The target is immunity protein 10 of a polymorphic toxin system from Pseudomonadota.

Target sequence: MELHATVGAATSDIDDDESCANIYCHDAQQDYCFSLLRFPEEASIEVMVHDQLTAHVKDLTVRLTGDTIKVELDERTAARLDGHTHYVIHLAPGEHDPVLLRAALKEIFDGKSGYRDDSASA

Starting minibinder: SLEELLEEVEELLEEAKKSPSYKKFQKKNPDFAKMMEDHIEIIENPESSEEEVLKAAIMLRMMLRYLLMALEEIEERKQQ

The two are predicted to dock like this:
């Protein structure tokens, strides 16, 4: 599934165990969202897509290349959502904080192998 | 109907604002908060077309459902 989105990203606060790391990608043209959320010390990443479809996973494949996020979900996870196993999310250049986005993704995937930042390969 | 959708949006927004964590979440997630405010502005602008209001309301409902899920999880963690 191909999205053209704005993104909101946040890291958790070390001094506030009620905060979470998250990204929220919002495509107004397609009426669609893709989000990842992780609370401190939780093993699971929460994936939420369009209209509150939610799955909890231990890991997933995410690759950040420049202003593009590529996501791969296994078939079981996609079936719990809306059936999409692949996402290509284009973020508008200069309309998001790329440092904060990378920091949020690093925290969401802390201790996990599914995330890679390939910004140098753009 | 658009009227029913707008009532649902209003109810979800009021429910989110009742959470003790609402203000902190919006402060820590300023881009998310800005996206919400942008859709609210479209809905409240008398010059917006019915189609623009409908689209903004659909998107805002989606955002409010995400927000309420996050706030509920935050509140549940407070009880642990």
């Amino acid at each position: 599934m191909e999205l053209h989105a704005t993104v909101g990203a946040a890291t958790s606060d070390i001094d506030d165990d009620e905060s979470c790391a998250n990204i929220y990608c919002h495509d107004a043209q397609q009426d669609y969202c893709f989000s990842l959320l992780r609370f401190p010390e939780e093993a699971s990443i929460e994936v939420m897509v369009h209209d509150q479809l939610t799955a909890h996973v231990k890991d997933l494949t995410v690759r950040l290349t420049g202003d593009t996020i590529k996501v791969e979900l296994d078939e079981r996870t996609a079936a719990r959502l809306d059936g999409h196993t692949h996402y290509v999310i284009h973020l508008a250049p200069g309309e998001h904080d790329p440092v904060l986005l990378r920091a949020a993704l690093k925290e969401i995937f802390d201790g996990k192998s599914g995330y890679r930042d390939d910004s140098a390969s753009a | 109907s658009l009227e029913e959708l707008l009532e649902e949006v209003e109810e979800l927004l009021e429910e989110a604002k009742k959470s003790p964590s609402y203000k902190k979440f919006q402060k820590k997630n300023p881009d998310f908060a800005k996206m919400m405010e942008d859709h609210i502005e479209i809905i409240e602008n008398p010059e917006s077309s019915e189609e623009e209001v409908l689209k903004a309301a659909i998107m805002l409902r989606m955002m409010l459902r995400y927000l309420l899920m996050a706030l509920e999880e935050i509140e549940e963690r407070k009880q642990q």

Every structure and binding outcome here is a computed prediction, with no experimental measurement behind it.

Versus the starting design, the mutant carrying the binder replacements M59K, M69Y and R77M is predicted to be a far weaker binder. All three sit on helix 4, where M59 lies against target H26, A28 and D31, M69 against target E46 and M48, and R77 forms a salt bridge with target E42. The mutant has no reliable bound pose, so the loss can't be assigned to any one replacement. The starting design remains the current lead.

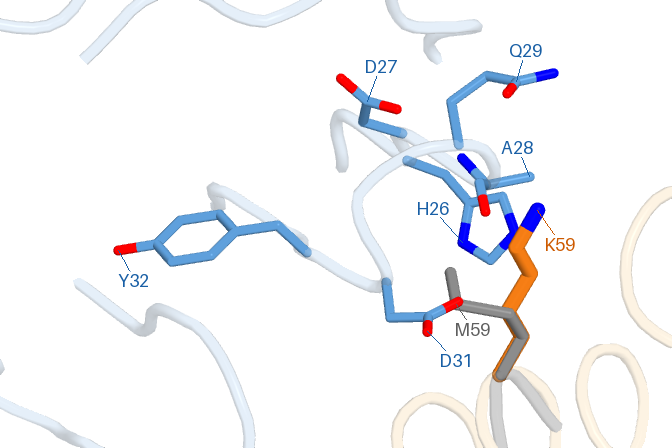
M59K laid onto the earlier design's pose near target H26, A28 and D31, with the old side chain gray, the new one orange and target residues blue. Here and below, any dashes link polar atoms that lie close in one sampled model; the text follows the consensus of the predictions, so the two can differ.

The K28Q, Y66M mutant is expected to lose a great deal of affinity. K28 on helix 2 only rests against target S19, whereas Y66 on helix 4 hydrogen-bonds to target N22 and covers strand residues Y24, S35, L37 and M48. No convincing complex emerges. Losing the aromatic ring is the natural suspect, though the pair doesn't isolate it.

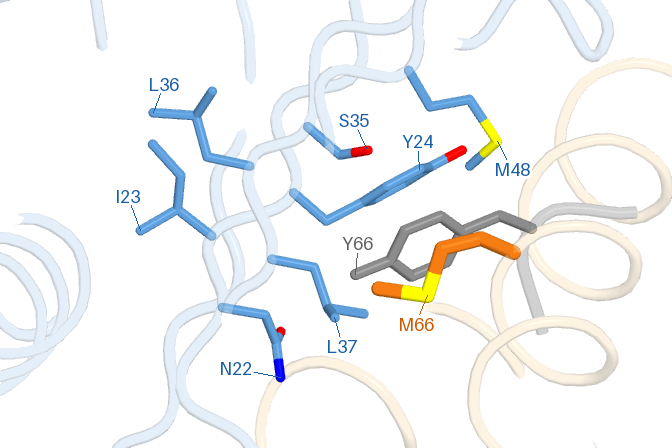
Y66M among target N22, Y24, S35, L37 and M48.

For K24I, K55R and M63I together, the computed verdict is strongly detrimental. In the lead, K24 on helix 2 pairs with target D16 and E18, while on helix 4, K55 hydrogen-bonds to the target A28 backbone and M63 meets target Y24 and H26. A lost charge or a poorly fitting branched side chain could matter, but the mutant can't be placed well enough to tell.

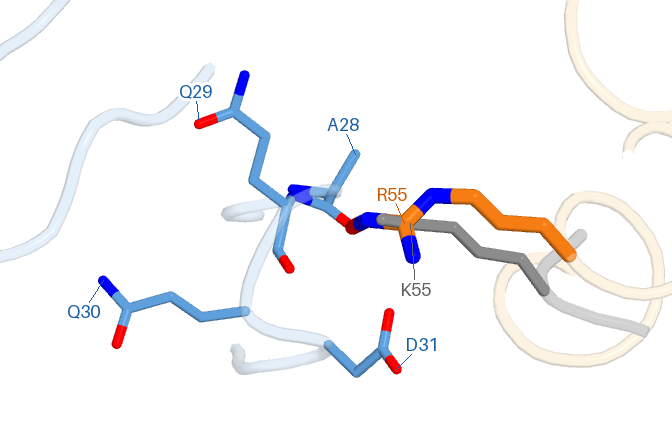
K55R beside target A28, Q29, Q30 and D31.

K24L with I74L is likely a major setback for predicted binding. Leucine can't reproduce the salt bridges from K24 to target D16 and E18, and it reshapes the helix 4 side chain that sits against target E18 and F39. Again the pose is too uncertain to interpret.

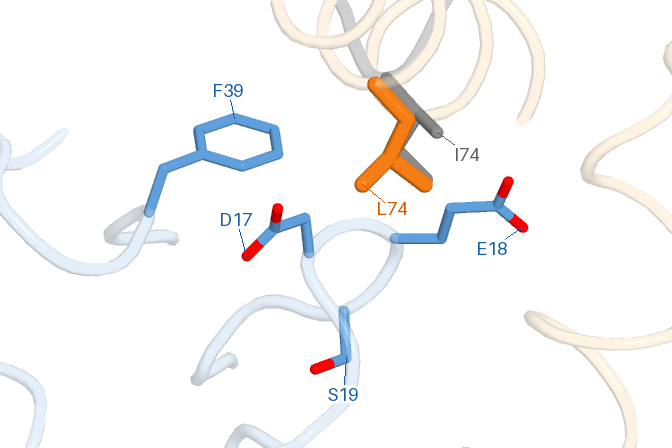
I74L near target E18 and F39.

Compared with the current lead, the K28R, H39M mutant is modelled as about an equally good binder. R28 adds salt bridges to target D13 and D16. On helix 3, however, M39 gives up the histidine's hydrogen bond and packing with target H26, and binder Y66 loses touch with target N22 and L37. The gains and losses may cancel, and neither replacement is kept.

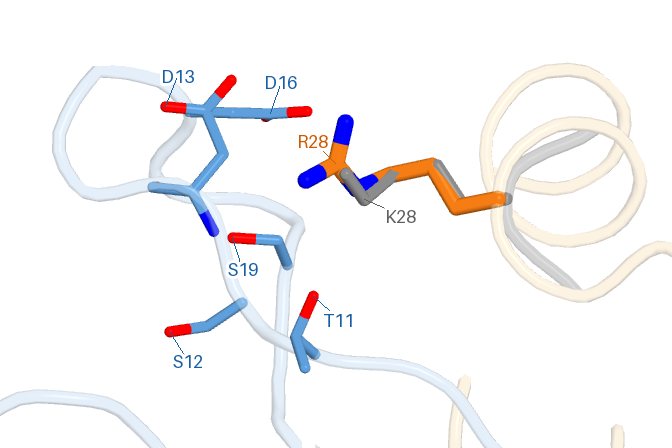
K28R near target D13, D16 and S19.

The Y66F, A70V mutant is predicted to gain affinity. F66 keeps the ring against target Y24, S35 and M48, but drops the hydrogen bond to N22 and the contact with L37. One turn along helix 4, A70 only grazes target L37 and F39, whereas the larger valine settles against L37, plausibly filling a hydrophobic gap. Both replacements go into the current lead.

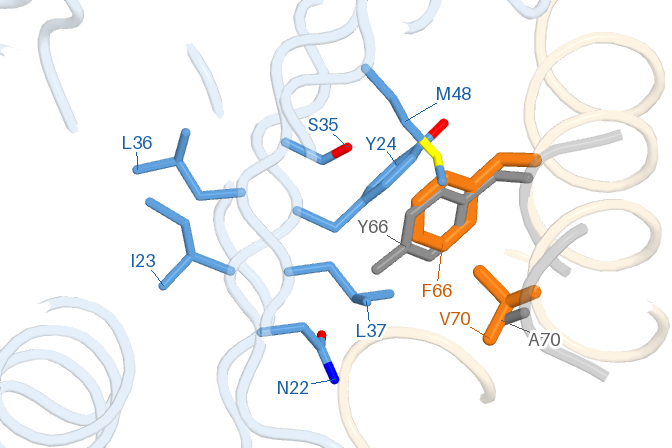
Y66F and A70V with target N22, Y24, S35, L37 and M48.

The reversion F66Y comes out as inconsequential in the prediction. Tyrosine covers the same target Y24, S35 and M48 as phenylalanine, without recovering the N22 hydrogen bond. This is a useful control: with V70 present, the hydroxyl hardly matters, which points to A70V as the source of the previous gain. The lead keeps F66.

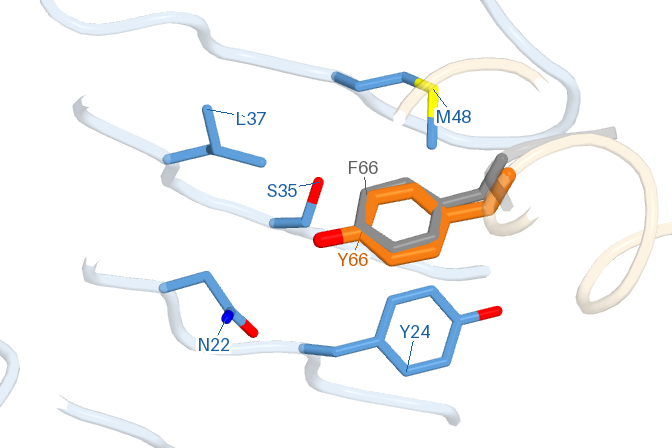
F66Y against target Y24, S35 and M48.

K55Y is likely a large step back in modelled affinity. In the current lead, K55 hydrogen-bonds to the target A28 backbone and forms a salt bridge with target D31. Tyrosine merely leans on A28. Other contacts go too, including the hydrogen bond from binder H39 to target H26. Since this is a lone replacement, it suggests that this acidic spot suits a flexible cation much better than a neutral ring.

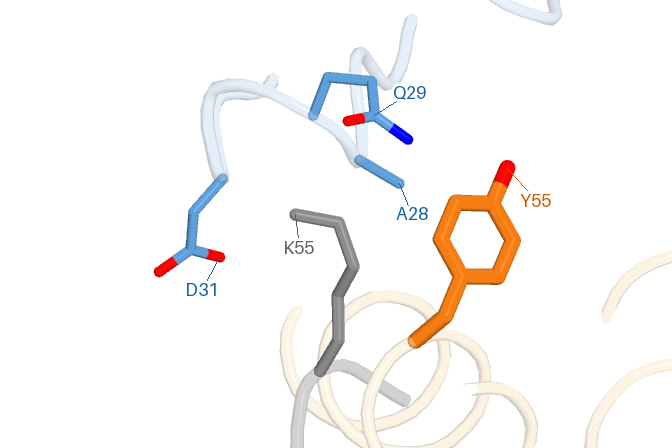
K55Y beside target A28, Q29 and D31.

Against the current lead, the F32I, I74V mutant is predicted to be the weaker binder. Position 32 on helix 3 still meets target Y24, and position 74 still meets target E18 and F39, although binder R77 loses its hydrogen bond to the target P40 backbone. The smaller side chains may bury less surface, but the contacts explain little here.

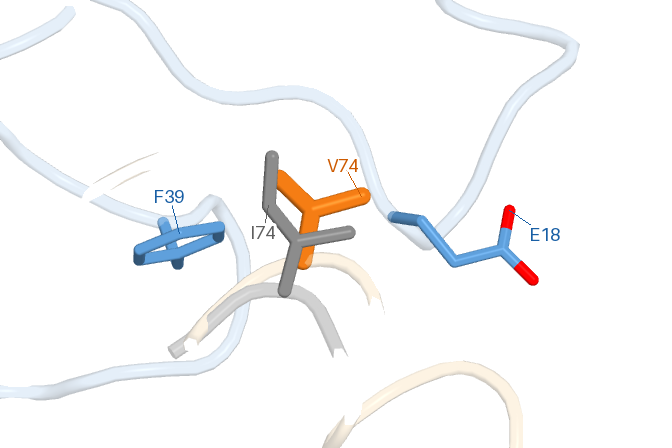
I74V next to target E18 and F39.

With K24E, N29D and F32I, the binder is expected to lose affinity heavily. K24 normally pairs with target D16 and E18, and loop residue N29 hydrogen-bonds to target N22. The mutant yields no trustworthy pose. Repulsion is a reasonable guess, since two new carboxylates would approach an acidic surface, but F32I may contribute too.

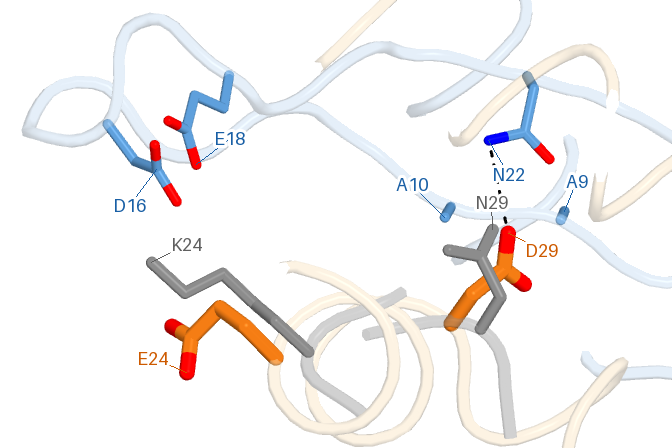
N29D and K24E near target D16, E18 and N22.

For F66W alone, the predicted verdict is beneficial. Phenylalanine covers target Y24, S35 and M48. Tryptophan retains Y24 and M48, extends to target N22 and L37, and hydrogen-bonds to S35. The indole offers a broader face plus an NH donor, which seems to suit this mix of hydrophobic and polar strand residues. W66 joins V70 in the current lead.

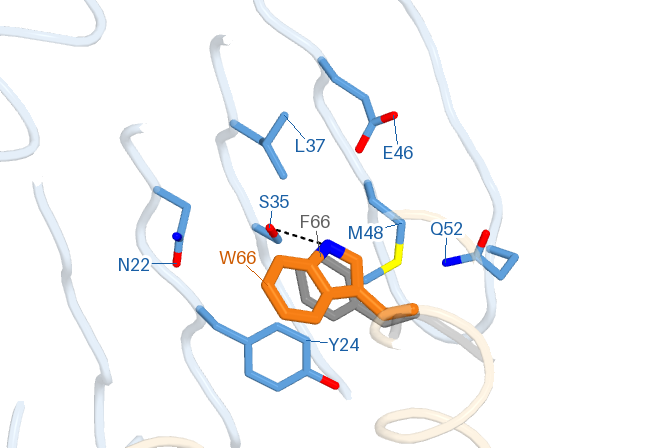
F66W among target N22, Y24, S35, L37 and M48.

I58K with E73L, both on helix 4, is a predicted setback. I58 rests against target D31, and lysine hardly reaches that residue despite its complementary charge. L73 keeps the contact with target F39 and removes a negative charge next to target E46, but puts a nonpolar group against that carboxylate. Either replacement could be responsible.

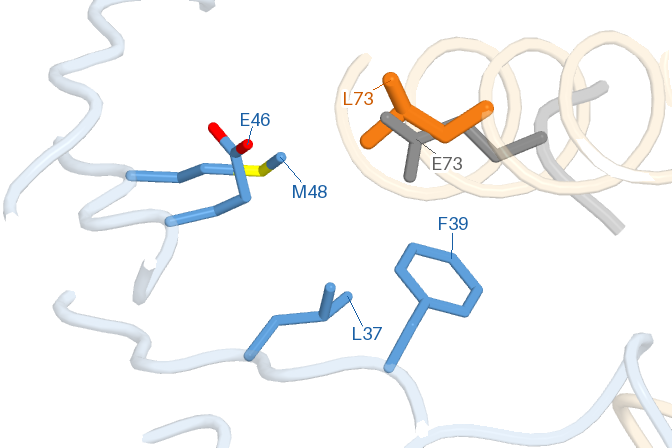
E73L near target L37, F39, E46 and M48.

Relative to the current lead, the K28Q, K78R mutant is computed to bind more weakly. K28 only brushes target A10, D13, D16 and S19, and glutamine gains a hydrogen bond to D16. Near the end of helix 4, R78 preserves the lysine's salt bridge with target E18. These contacts don't account for the drop, though losing a positive charge near the acidic loop might.

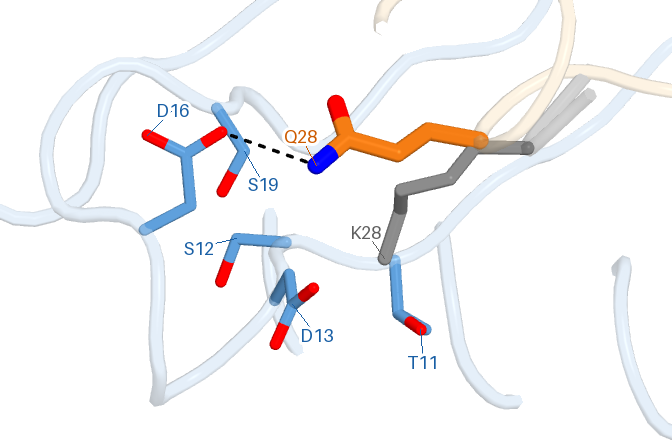
K28Q beside target D13, D16 and S19.

The R65F, I74A mutant is predicted to give up a lot of affinity. On helix 4, F65 still touches target Q52 but loses the arginine's salt bridge to target D51, which binder R61 picks up. A74 stays against target E18 but no longer reaches F39. The hydrogen bond from binder H39 to target H26 also disappears, so both polar and hydrophobic losses may be involved.

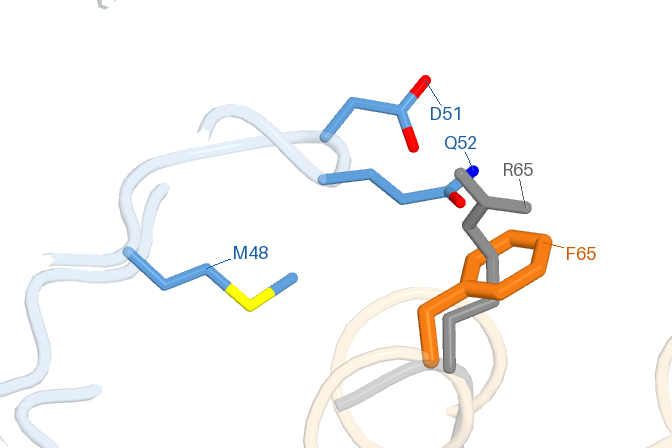
R65F near target M48, D51 and Q52.

Taken together, K24D, M59Y and I74Y are modelled as severely detrimental. D24 turns a salt bridge with target D16 into a meeting of like charges. Y59 gains a hydrogen bond to target T6 but leaves target D31, and Y74 trades target E18 for C20 while keeping F39. Binder H39 again loses its hydrogen bond. The charge reversal looks unfavorable, but its effect can't be separated from those of the two bulky rings.

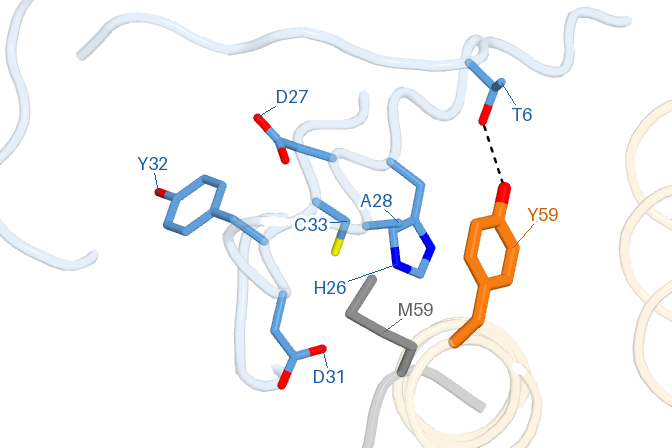
M59Y among target T6, H26, A28 and D31.

The binder replacements D31R and R77E likely set predicted binding back. On helix 3, binder D31 only skims target V7 and G8, while arginine reaches V7, H96 and the G94 backbone. E77 stays against target F39, but now presents a negative charge to target E42, the former salt bridge partner. That repulsion may outweigh whatever R31 adds.

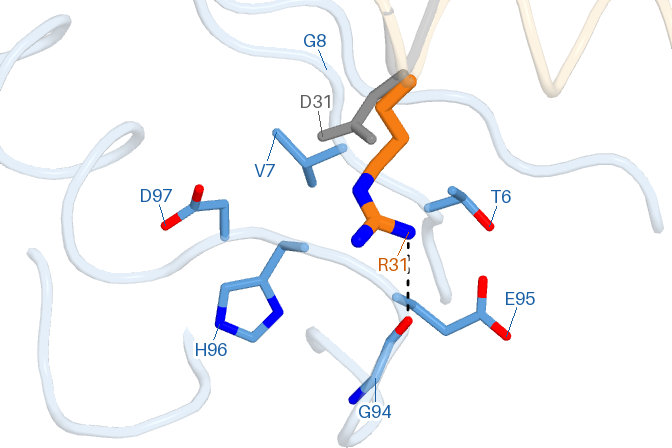
Binder D31R near target V7, G8, G94 and H96.

Versus the current lead, the K24Y, M62F, E73K mutant is expected to bind about equally well. Y24 replaces the salt bridge to target D16 with a hydrogen bond and lies along D16 and E18. On helix 4, F62 adds target C33 to the methionine's contacts with target D31, H50 and D51, and K73 pairs with target E42. The new contacts bring no evident net benefit, so the lead is unchanged.

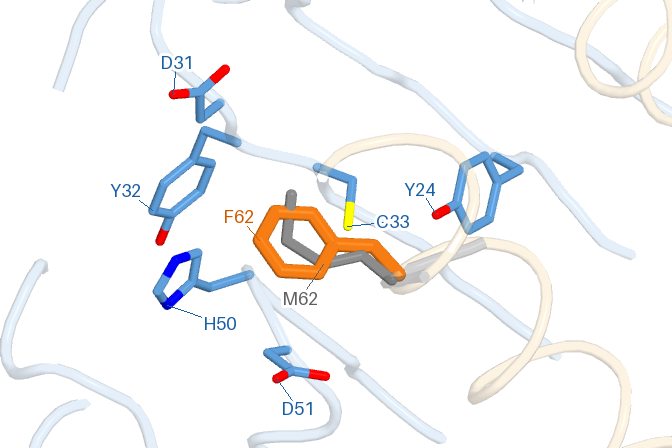
M62F against target D31, C33, H50 and D51.

The mutant with binder replacements S19I, D31E and E73Q is predicted to gain affinity. Loop position 19 makes no consistent target contact before or after. E31, one methylene longer than aspartate, reaches target G8 and H96 and hydrogen-bonds to the backbone at A9 and D97. Q73 keeps target F39 and turns the like-charge approach to target E46 into a hydrogen bond. These two are plausible contributors, though neither is tested alone, and all three replacements are carried forward.

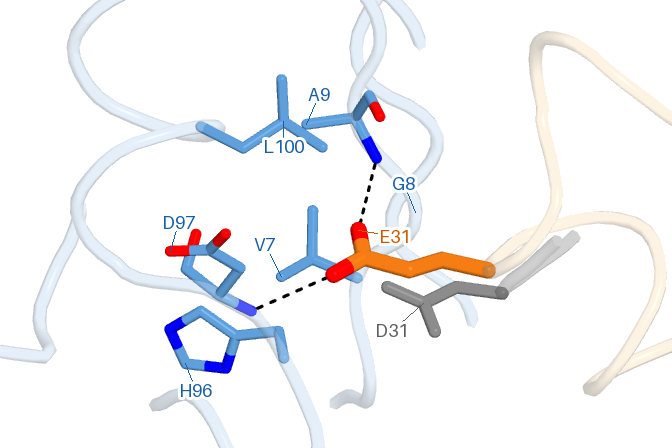
Binder D31E near target G8, A9, H96 and D97.

That mutant is the best design overall. It differs from the start by S19I, D31E, Y66W, A70V and E73Q, and is predicted to bind far better, with a confidently modelled interface.

Final sequence: SLEELLEEVEELLEEAKKIPSYKKFQKKNPEFAKMMEDHIEIIENPESSEEEVLKAAIMLRMMLRWLLMVLEQIEERKQQ

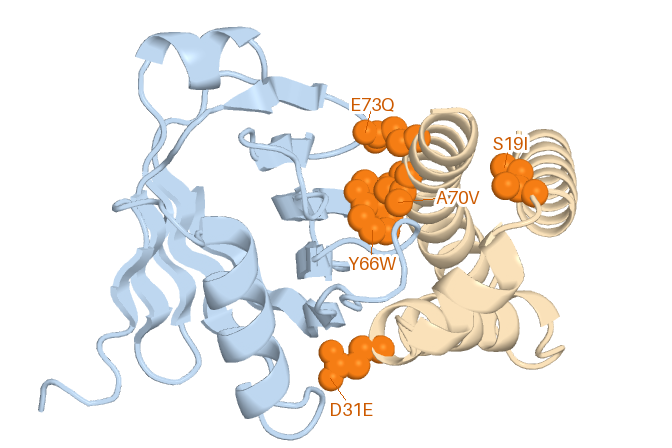
The whole final complex, with the target pale blue, the binder pale orange and the side chains that differ from the start as orange spheres.

The predictions favor a binder that lays hydrophobic side chains across the target's strands. Binder position 66 does best with tryptophan, spanning target N22, Y24, S35 and M48, and position 70 appears to prefer valine to alanine against target L37. Binder F32, M35, H39, M59 and M63 cover the area around target Y24 and H26, I58 and M62 meet target D31, and I74 meets target F39. Every mutant that alters I74 fares worse, though always in combination with other replacements.

Around that core, the predictions favor positive or hydrogen-bonding side chains facing the target's acids: binder K24 by target D16 and E18, R65 by D51, R77 by E42 and K78 by E18. Binder K55 is worth keeping over tyrosine, although it is not among the final model's contacts. The best design also has a neutral amide at position 73 beside target E46, and a glutamate at position 31 that reaches the target backbone, so an acid can fit where it has suitable partners. What the predictions suggest avoiding is a carboxylate at binder position 24 or 77, a ring in place of the charge at 55 or 65, loss of the aromatic at 66, and smaller side chains at 32 and 74, bearing in mind that only the result at 55 comes from a lone replacement.